# Redesigning a nanobody against a Gnk2-homologous domain protein

The target is a Gnk2-homologous domain-containing protein from Linum trigynum.

Target sequence: MAAAFIFSDGIFVAVVESGPNLTKVYHDCGLKQEISKEMRSLAIFSLGDAIDDAQPGHDPSCKVYVQGYLTVAASAYCFGSISPVDCKDCLHKSGNRLMYKLCPRSFGGQLEVGDCWVKYDTSRFCD

Starting nanobody: QVQLVESGGGLVQAGGSLRLSCAASGITFSGSNFGWYRQAPGKERELVAGILRKSGITYYADSVKGRFTISRDNAKNTVYLQMNSLKPEDTAVYYCAARSPSSSGFDYWGQGTQVTVSS

The predicted pose of the binder on its target:
């Protein structure tokens, strides 16, 4: 998140950019690659479900879906003091970045940015 | 109390179509995620399709992709499963499921509706 200053009428006004801090802190893709299309679809669904329930300052939202022998867990978390709107924005953008840019073929991955964290894995880590 | 009531099951010939309905009450419908499961005798239940409340992201099992469509109608508090090009392998009891807030998975279930596909 960046602050900008605007000079107007002889007064400096700090204009703080609204929205979450999306600066990447770290990411990790699981070692196992070439996730099947079905399992990836379940991972996207599971992460979307976790994001739907996430609230700032609350314990991580964590969801587990089982399909036969396949298990996908996903979790989403917003750090401390951001608004509910910024929490959802952070999580949706970070989830998309994780699933489509950083780890598009992986059986698992996680991404932390300044204001939130998202994870999925084809293991039951929510227990 | 949450109630999920399935309807629209029955006997149909292979290649035919059915539309399942799930009427939900006692739950905030627009705030709930829904899924359809099926279970054939002697088999584990299977998540057939799911739909999220906000994003509208859907999930389909590979065995039904392209043939089945999940949808929701918030005005009628109803979730649908349109089943086309039915095969004998689709024979099962179909369950509507809903996920309560903060639950890790689906925790409300209907009683099920039988779908039988004859060859």
């Amino acid at each position: 998140m960046a602050a900008a200053f605007i000079f107007s009428d002889g007064i400096f006004v700090a204009v703080v950019e609204s929205g979450p801090n999306l600066t990447k802190v770290y990411h990790d893709c699981g070692l196992k690659q070439e996730i099947s299309k079905e399992m990836r679809s379940l991972a996207i669904f599971s992460l979307g479900d976790a994001i739907d329930d996430a609230q700032p300052g609350h314990d991580p939202s964590c969801k587990v879906y089982v399909q036969g022998y396949l298990t996908v867990a996903a979790s989403a978390y917003c750090f401390g003091s951001i608004s509910p709107v910024d929490c959802k924005d952070c999580l949706h953008k970070s989830g998309n970045r994780l699933m489509y840019k950083l780890c598009p073929r992986s059986f698992g991955g996680q991404l932390e940015v300044g204001d939130c964290w998202v994870k999925y894995d084809t293991s039951r880590f929510c227990d | 109390q949450v109630q999920l009531v399935e309807s629209g099951g029955g006997l149909v010939q292979a290649g035919g179509s059915l539309r399942l309905s799930c009427a939900a009450s006692g739950i905030t419908f627009s705030g709930s995620n829904f899924g359809w499961y099926r279970q054939a005798p002697g088999k584990e239940r299977e998540l057939v399709a799911g739909i999220l409340r906000k994003s509208g992201i859907t999930y389909y099992a590979d065995s039904v992709k392209g043939r089945f469509t999940i949808s929701r109608d918030n005005a009628k508090n109803t979730v649908y499963l349109q089943m086309n090009s039915l095969k004998p392998e689709d024979t099962a009891v179909y369950y509507c499921a809903a996920r309560s807030p903060s639950s890790s998975g689906f925790d409300y279930w209907g009683q099920g509706t039988q779908v039988t596909v004859s060859s």

Every structure here, like every gain, loss or tie in binding, is a computed estimate rather than a measurement.

## 1. Gly50Tyr

The binder's Gly50, in CDR2, only grazes target Phe45. One would expect the Gly50Tyr variant to bind far more weakly than the starting design, which remains the reference, the best design so far. No reliable binding arrangement emerges, perhaps because there is little room for a side chain.

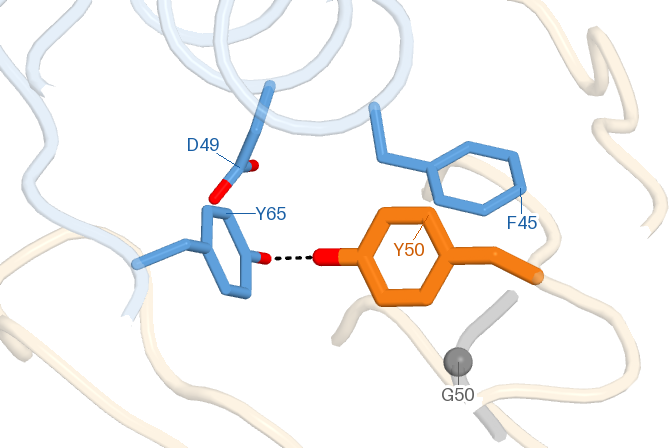
Gly50Tyr, with the old residue gray, the new one orange, and target Phe45, Asp49 and Tyr65 blue. Throughout, dashed lines are the polar contacts of just the one model drawn; the text counts only contacts that most of the models share.

## 2. Gly105Glu

In CDR3, Gly105 lightly brushes target Val64. Gly105Glu is expected to raise affinity, and the variant becomes the reference. The glutamate rests against Val64 and forms a salt bridge with target Arg124, so the gain probably comes from added packing and charge pairing.

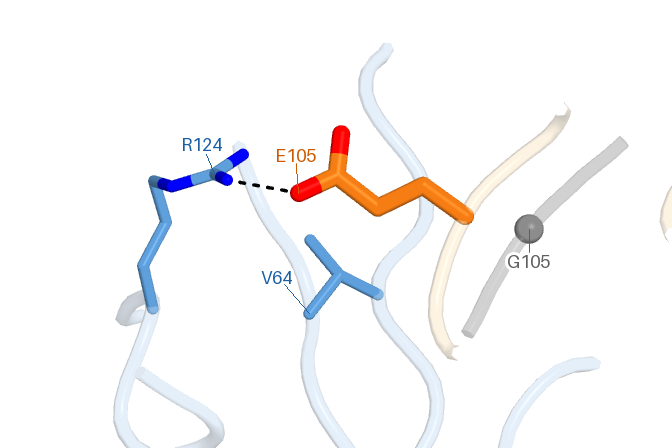
Gly105Glu beside target Val64 and Arg124.

## 3. Lys54Ile

Lys54 of CDR2 lies against target Asp52, near the similarly charged target Lys88. Lys54Ile is predicted to leave binding about as strong as in the reference, and is not kept. Isoleucine retains the Asp52 contact, but binder Arg53 stops packing there, which may offset any relief from repulsion.

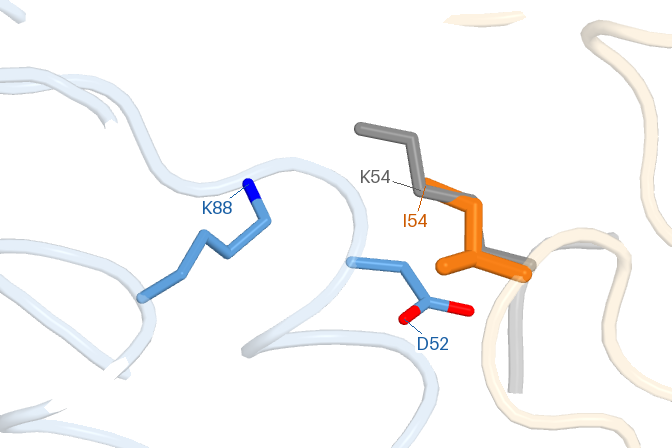
Lys54Ile beside target Asp52 and Lys88.

## 4. Tyr59Ser

Tyr59 of CDR2 hydrogen bonds to target Glu38 and Gln67 and covers the helical residues Glu38, Ser41, Leu42 and Phe45. The predicted consequence of Tyr59Ser is much weaker binding, so the reference stands. The complex cannot be modelled confidently; serine may be too small to maintain enough contact with the helix.

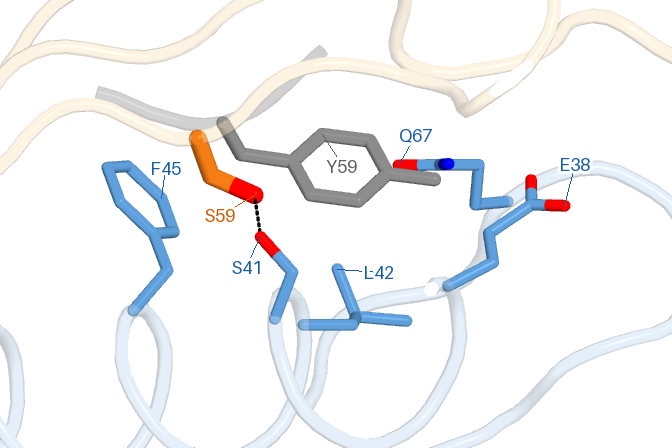
Tyr59Ser with target Glu38, Ser41, Leu42, Phe45 and Gln67.

## 5. Leu52Tyr

The binder's Leu52, in CDR2, nestles against Phe45, Gly48 and Asp49 on the target's helical surface. The sequence containing Leu52Tyr is predicted to bind far more loosely and is dropped. It finds no convincing placement, suggesting that the space beside Gly48 accommodates leucine but not a longer, rigid side chain.

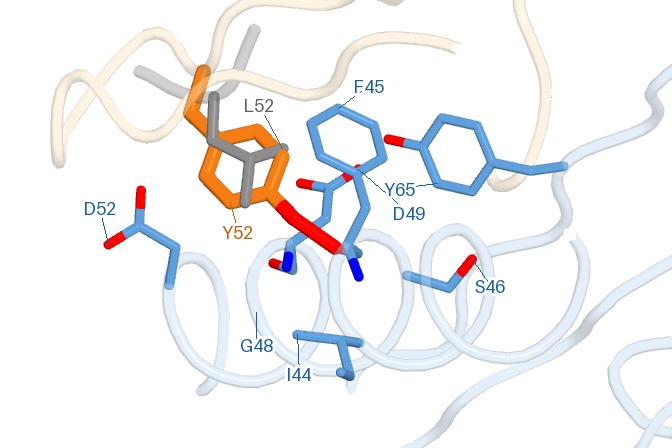
Leu52Tyr with target Phe45, Gly48, Asp49 and their neighbours.

## 6. Leu52Trp

Tryptophan now replaces the same leucine against target Phe45, Gly48 and Asp49. One would expect this variant to bind much more weakly than the reference, which stays. Its position on the target is uncertain, and hydrophobicity apparently cannot compensate for excess bulk.

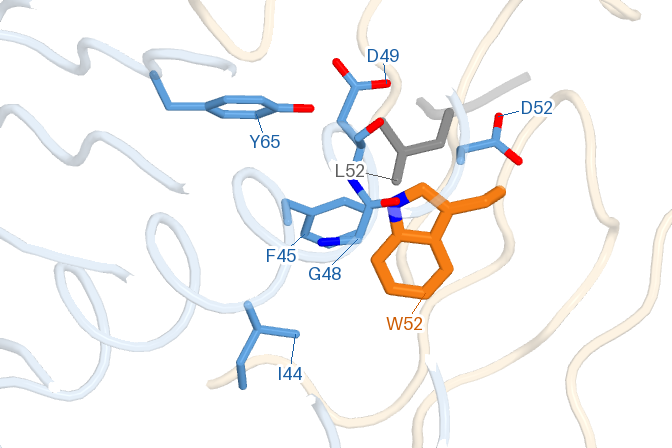
Leu52Trp near target Phe45, Gly48, Asp49 and Tyr65.

## 7. Leu52Arg

This swap puts a positive charge where leucine meets target Phe45, Gly48 and the acidic Asp49. Leu52Arg is expected to lower affinity sharply, so leucine remains. No dependable complex results. All three replacements are longer than leucine, which points to a size limit.

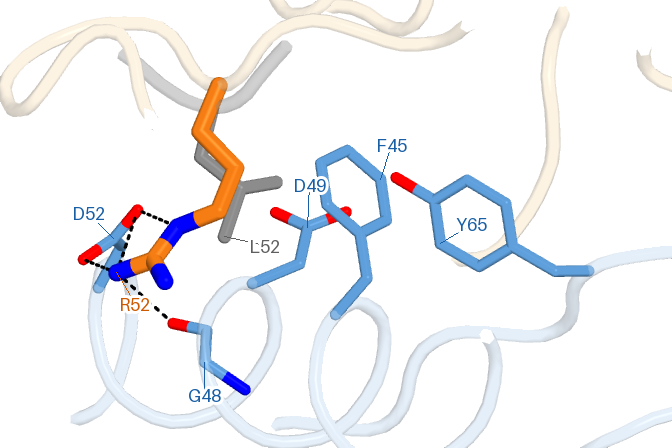
Leu52Arg near target Phe45, Gly48, Asp49 and Asp52.

## 8. Tyr59Thr

Threonine replaces the CDR2 tyrosine that touches target Glu38, Ser41, Leu42, Phe45 and Gln67. Tyr59Thr is predicted to render the binder about as potent at binding as the reference, which is retained. Threonine hydrogen bonds to Ser41 and packs against Phe45. Its extra methyl group may supply packing that serine lacks.

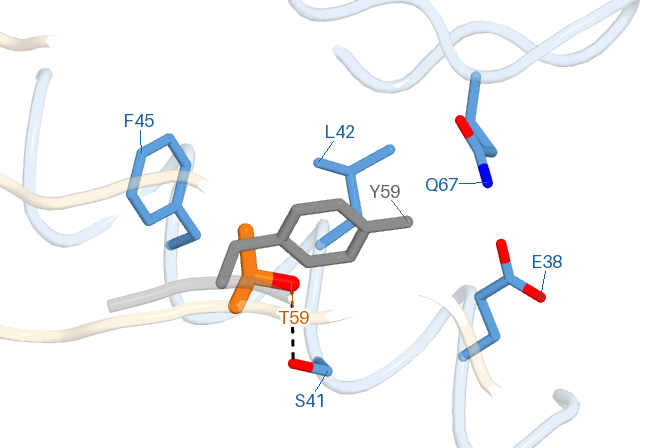
Tyr59Thr with target Glu38, Ser41, Leu42, Phe45 and Gln67.

## 9. Gly50Asp

Aspartate takes the place of the CDR2 glycine that skims target Phe45. With Gly50Asp, computed binding worsens greatly, and the reference is unchanged. There is no trustworthy structure to inspect, but similar results for two such different residues, tyrosine and aspartate, suggest crowding.

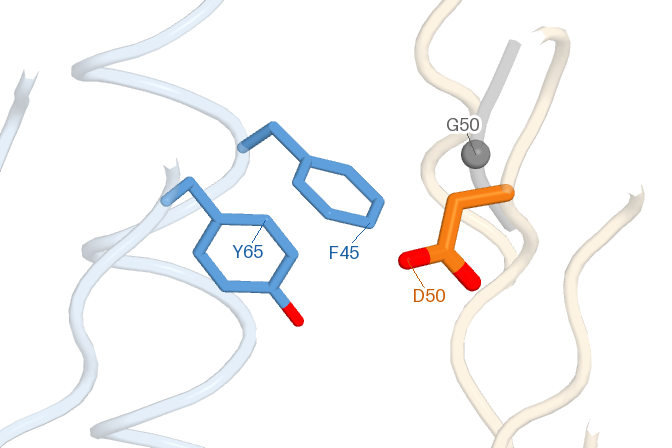
Gly50Asp beside target Phe45 and Tyr65.

## 10. Ser104Tyr

Ser104 of CDR3 shares a backbone-to-backbone hydrogen bond with Val64 in a target strand. The sequence containing Ser104Tyr is predicted to bind more loosely and is set aside. The bond survives and the ring adds packing against target Cys62, so the contacts do not explain the loss.

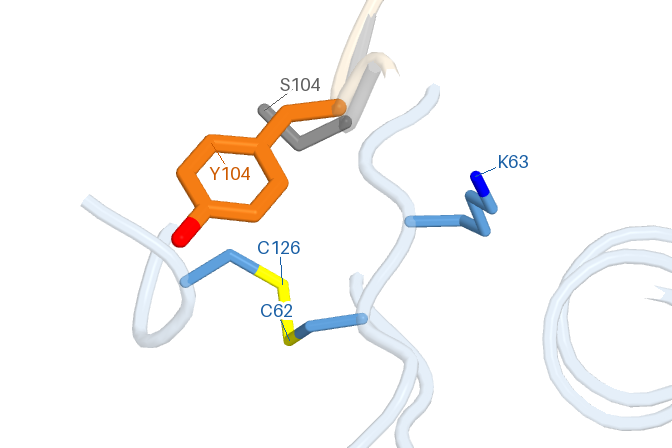
Ser104Tyr with target Cys62, Lys63 and Cys126.

## 11. Arg53Pro

The binder's Arg53, in CDR2, leans on target Asp52, hydrogen bonds to its backbone and forms a salt bridge with target Asp53. One would expect the Arg53Pro variant to bind about as tightly as the reference, which stays.

Proline scarcely reaches Asp52, and binder Arg99 also loses its bridge to Asp53. Binder Lys54 picks up a hydrogen bond to the Asp52 backbone, possibly compensating in part.

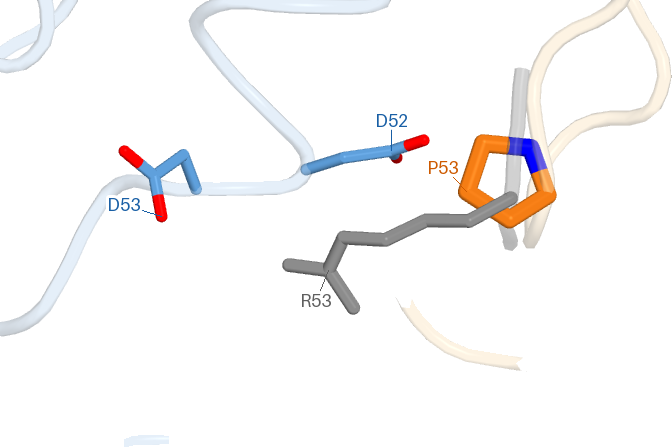
Arg53Pro beside target Asp52 and Asp53.

## 12. Thr58Ser/Tyr59Asn/Ser103Thr

In CDR2, Thr58 grazes target Phe45, while Tyr59 spans the target helix and Gln67. In CDR3, Ser103 hydrogen bonds through its backbone to target Lys63. Together the three swaps are expected to lower affinity greatly, and none is kept. No credible complex forms in the model. Lost packing at position 59 could contribute, but no swap is tested alone.

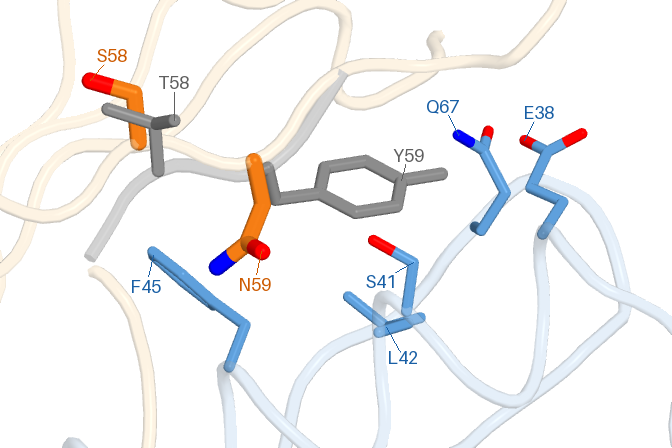
Tyr59Asn and Thr58Ser, laid onto the earlier design's pose, with target Glu38, Ser41, Leu42, Phe45 and Gln67.

## 13. Ser55Lys

Ser55 of CDR2 makes only glancing contact with target Asp52. Ser55Lys is predicted to make the binder far less potent at binding, so serine stays. The variant cannot be placed reliably, and the sparse original contact does not reveal why.

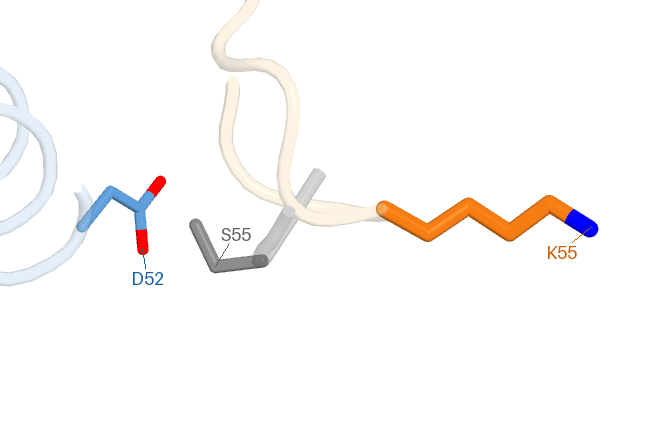
Ser55Lys, laid onto the earlier design's pose, beside target Asp52.

## 14. Asn33Thr/Ile57Phe/Arg99Lys

Asn33 of CDR1 hydrogen bonds to target Asp49, and Ile57 of CDR2 rests on target Phe45. Arg99 of CDR3 forms salt bridges with target Asp49 and Asp53 and presses against target Lys63. For this combination, predicted binding worsens greatly and the reference holds. Without a reliable structure, this trial cannot assign the loss to any one swap.

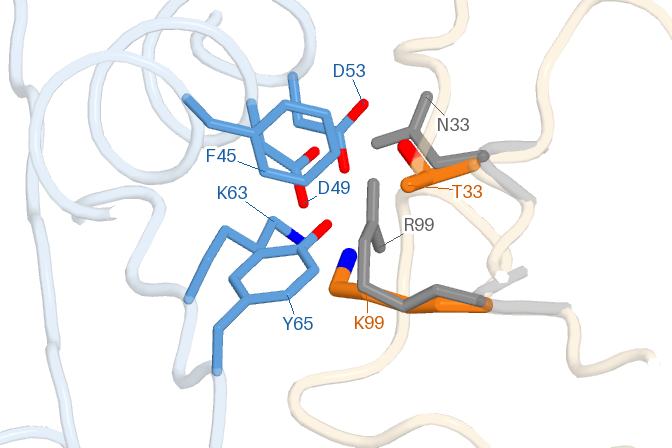
Arg99Lys and Asn33Thr, laid onto the earlier design's pose, with target Phe45, Asp49, Asp53, Lys63 and Tyr65.

## 15. Arg99Lys

Here the only swap is at binder Arg99, which pairs with target Asp49 and Asp53 beside the positive Lys63. The sequence containing Arg99Lys is predicted to bind more tightly and becomes the reference, with Glu105 retained.

Lysine keeps the Asp49 bridge, hydrogen bonds to target Tyr65 and the Val64 backbone, and packs against Tyr65. These contacts, with less repulsion from Lys63, plausibly outweigh the lost Asp53 bridge. The previous trial's loss therefore seems to involve Asn33Thr, Ile57Phe or both.

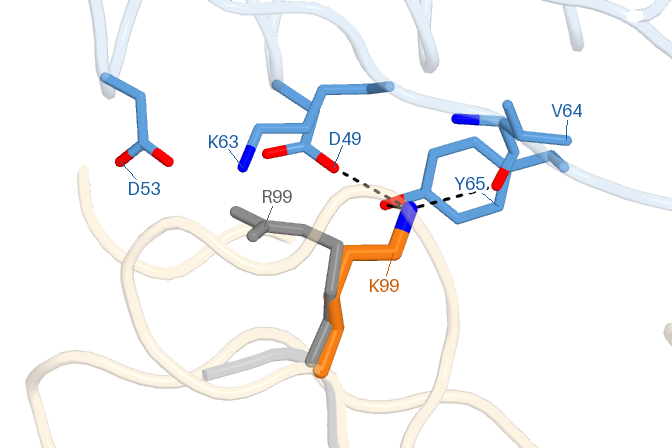
Arg99Lys with target Asp49, Asp53, Lys63, Val64 and Tyr65.

## 16. Lys54Leu/Ile57Ser/Ser102Thr

In CDR2, Lys54 now both touches target Asp52 and hydrogen bonds to its backbone, still near target Lys88, while Ile57 sits on target Phe45. The backbone of Ser102 in CDR3 hydrogen bonds to target Asp53. One would expect the triple variant to bind more tightly, and it becomes the reference.

Leu54 keeps the Asp52 packing, though binder Arg53 loses its own. Ser57 only skims Phe45, Thr102 brushes target Asp53 and Lys63, and binder framework Glu44 gains contact with target Gly68. Removing the repulsion from Lys88 may help, but Lys54Ile did that without a predicted gain, so no single swap earns the credit.

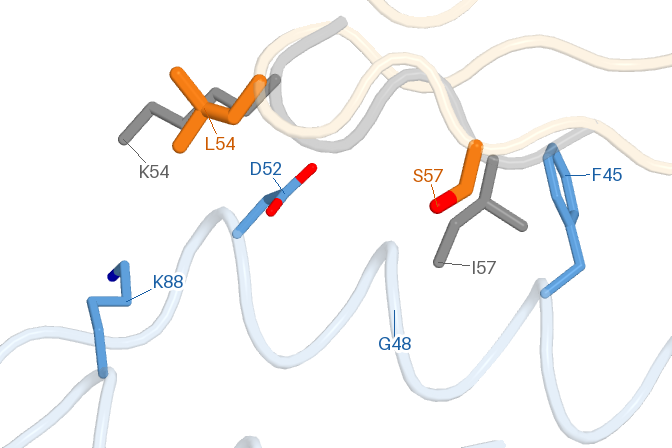
Lys54Leu and Ile57Ser with target Phe45, Gly48, Asp52 and Lys88.

## 17. Tyr59Arg

Binder Tyr59 still contacts target Glu38, Ser41, Leu42, Phe45 and Gln67. Tyr59Arg is expected to leave affinity roughly intact and is not carried forward.

Arginine lies against target Ile44 and Phe45, and the binder shifts. Its Asn33 gains contacts with target Phe45 and Tyr65, its Tyr37 trades a hydrogen bond to the target's Val66 backbone for one to Gln67, and its Glu44 and Arg45 lose their contacts with target Gly68. As with threonine, continued packing against Phe45 may explain the tolerance.

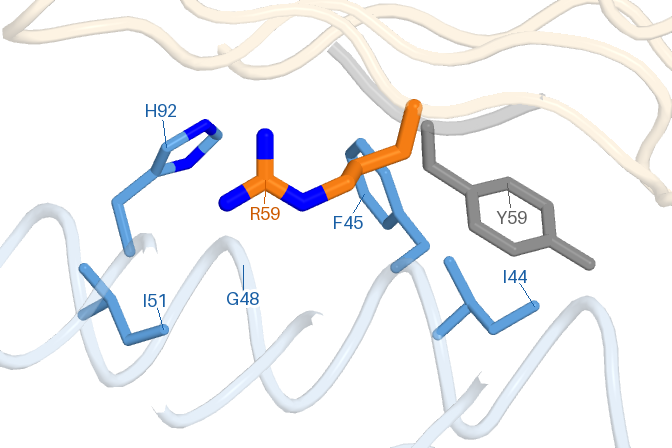
Tyr59Arg, with the old binder laid onto the new pose, near target Ile44, Phe45, Gly48, Ile51 and His92.

## What this target wants from a binder

The best design comes from trial 16. It carries Lys54Leu/Ile57Ser/Arg99Lys/Ser102Thr/Gly105Glu, has a confidently modelled interface and is predicted to bind far better than the start.

Final sequence: QVQLVESGGGLVQAGGSLRLSCAASGITFSGSNFGWYRQAPGKERELVAGILRLSGSTYYADSVKGRFTISRDNAKNTVYLQMNSLKPEDTAVYYCAAKSPTSSEFDYWGQGTQVTVSS

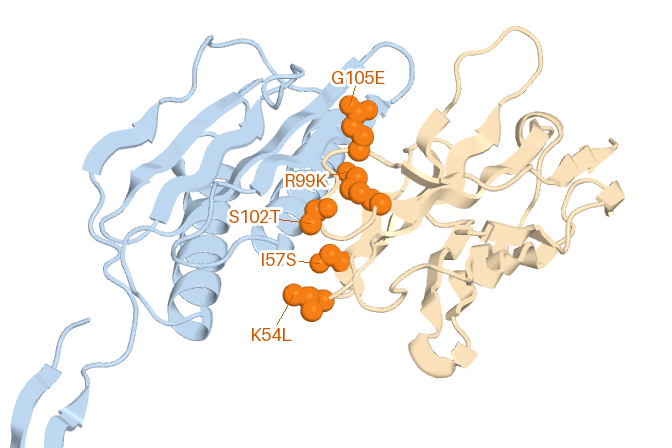
The final complex, with the target pale blue, the binder pale orange and side chains that differ from the start as orange spheres.

In CDR3, the predictions favor lysine at 99, reaching target Asp49, Val64 and Tyr65, and glutamate at 105, pairing with target Arg124. Nearby, binder Ser103 and Ser104 hold the target strand through backbone hydrogen bonds, and Phe106 rests on target Tyr65. Binder Asn33 hydrogen bonds to target Asp49, while framework Tyr37, Glu44, Arg45 and Leu47 engage target residues 66 to 69.

Against the target's helical face, the predictions favor glycine at binder position 50, leucine at 52 and a side chain at 59 that packs against target Phe45, whether tyrosine, threonine or arginine. Positions 53 and 54 need not be charged, and Leu54, Ser57 and Thr102 are supported only as a set. The predictions argue against adding a side chain at 50, enlarging 52, or placing lysine at 55, serine at 59 or tyrosine at 104.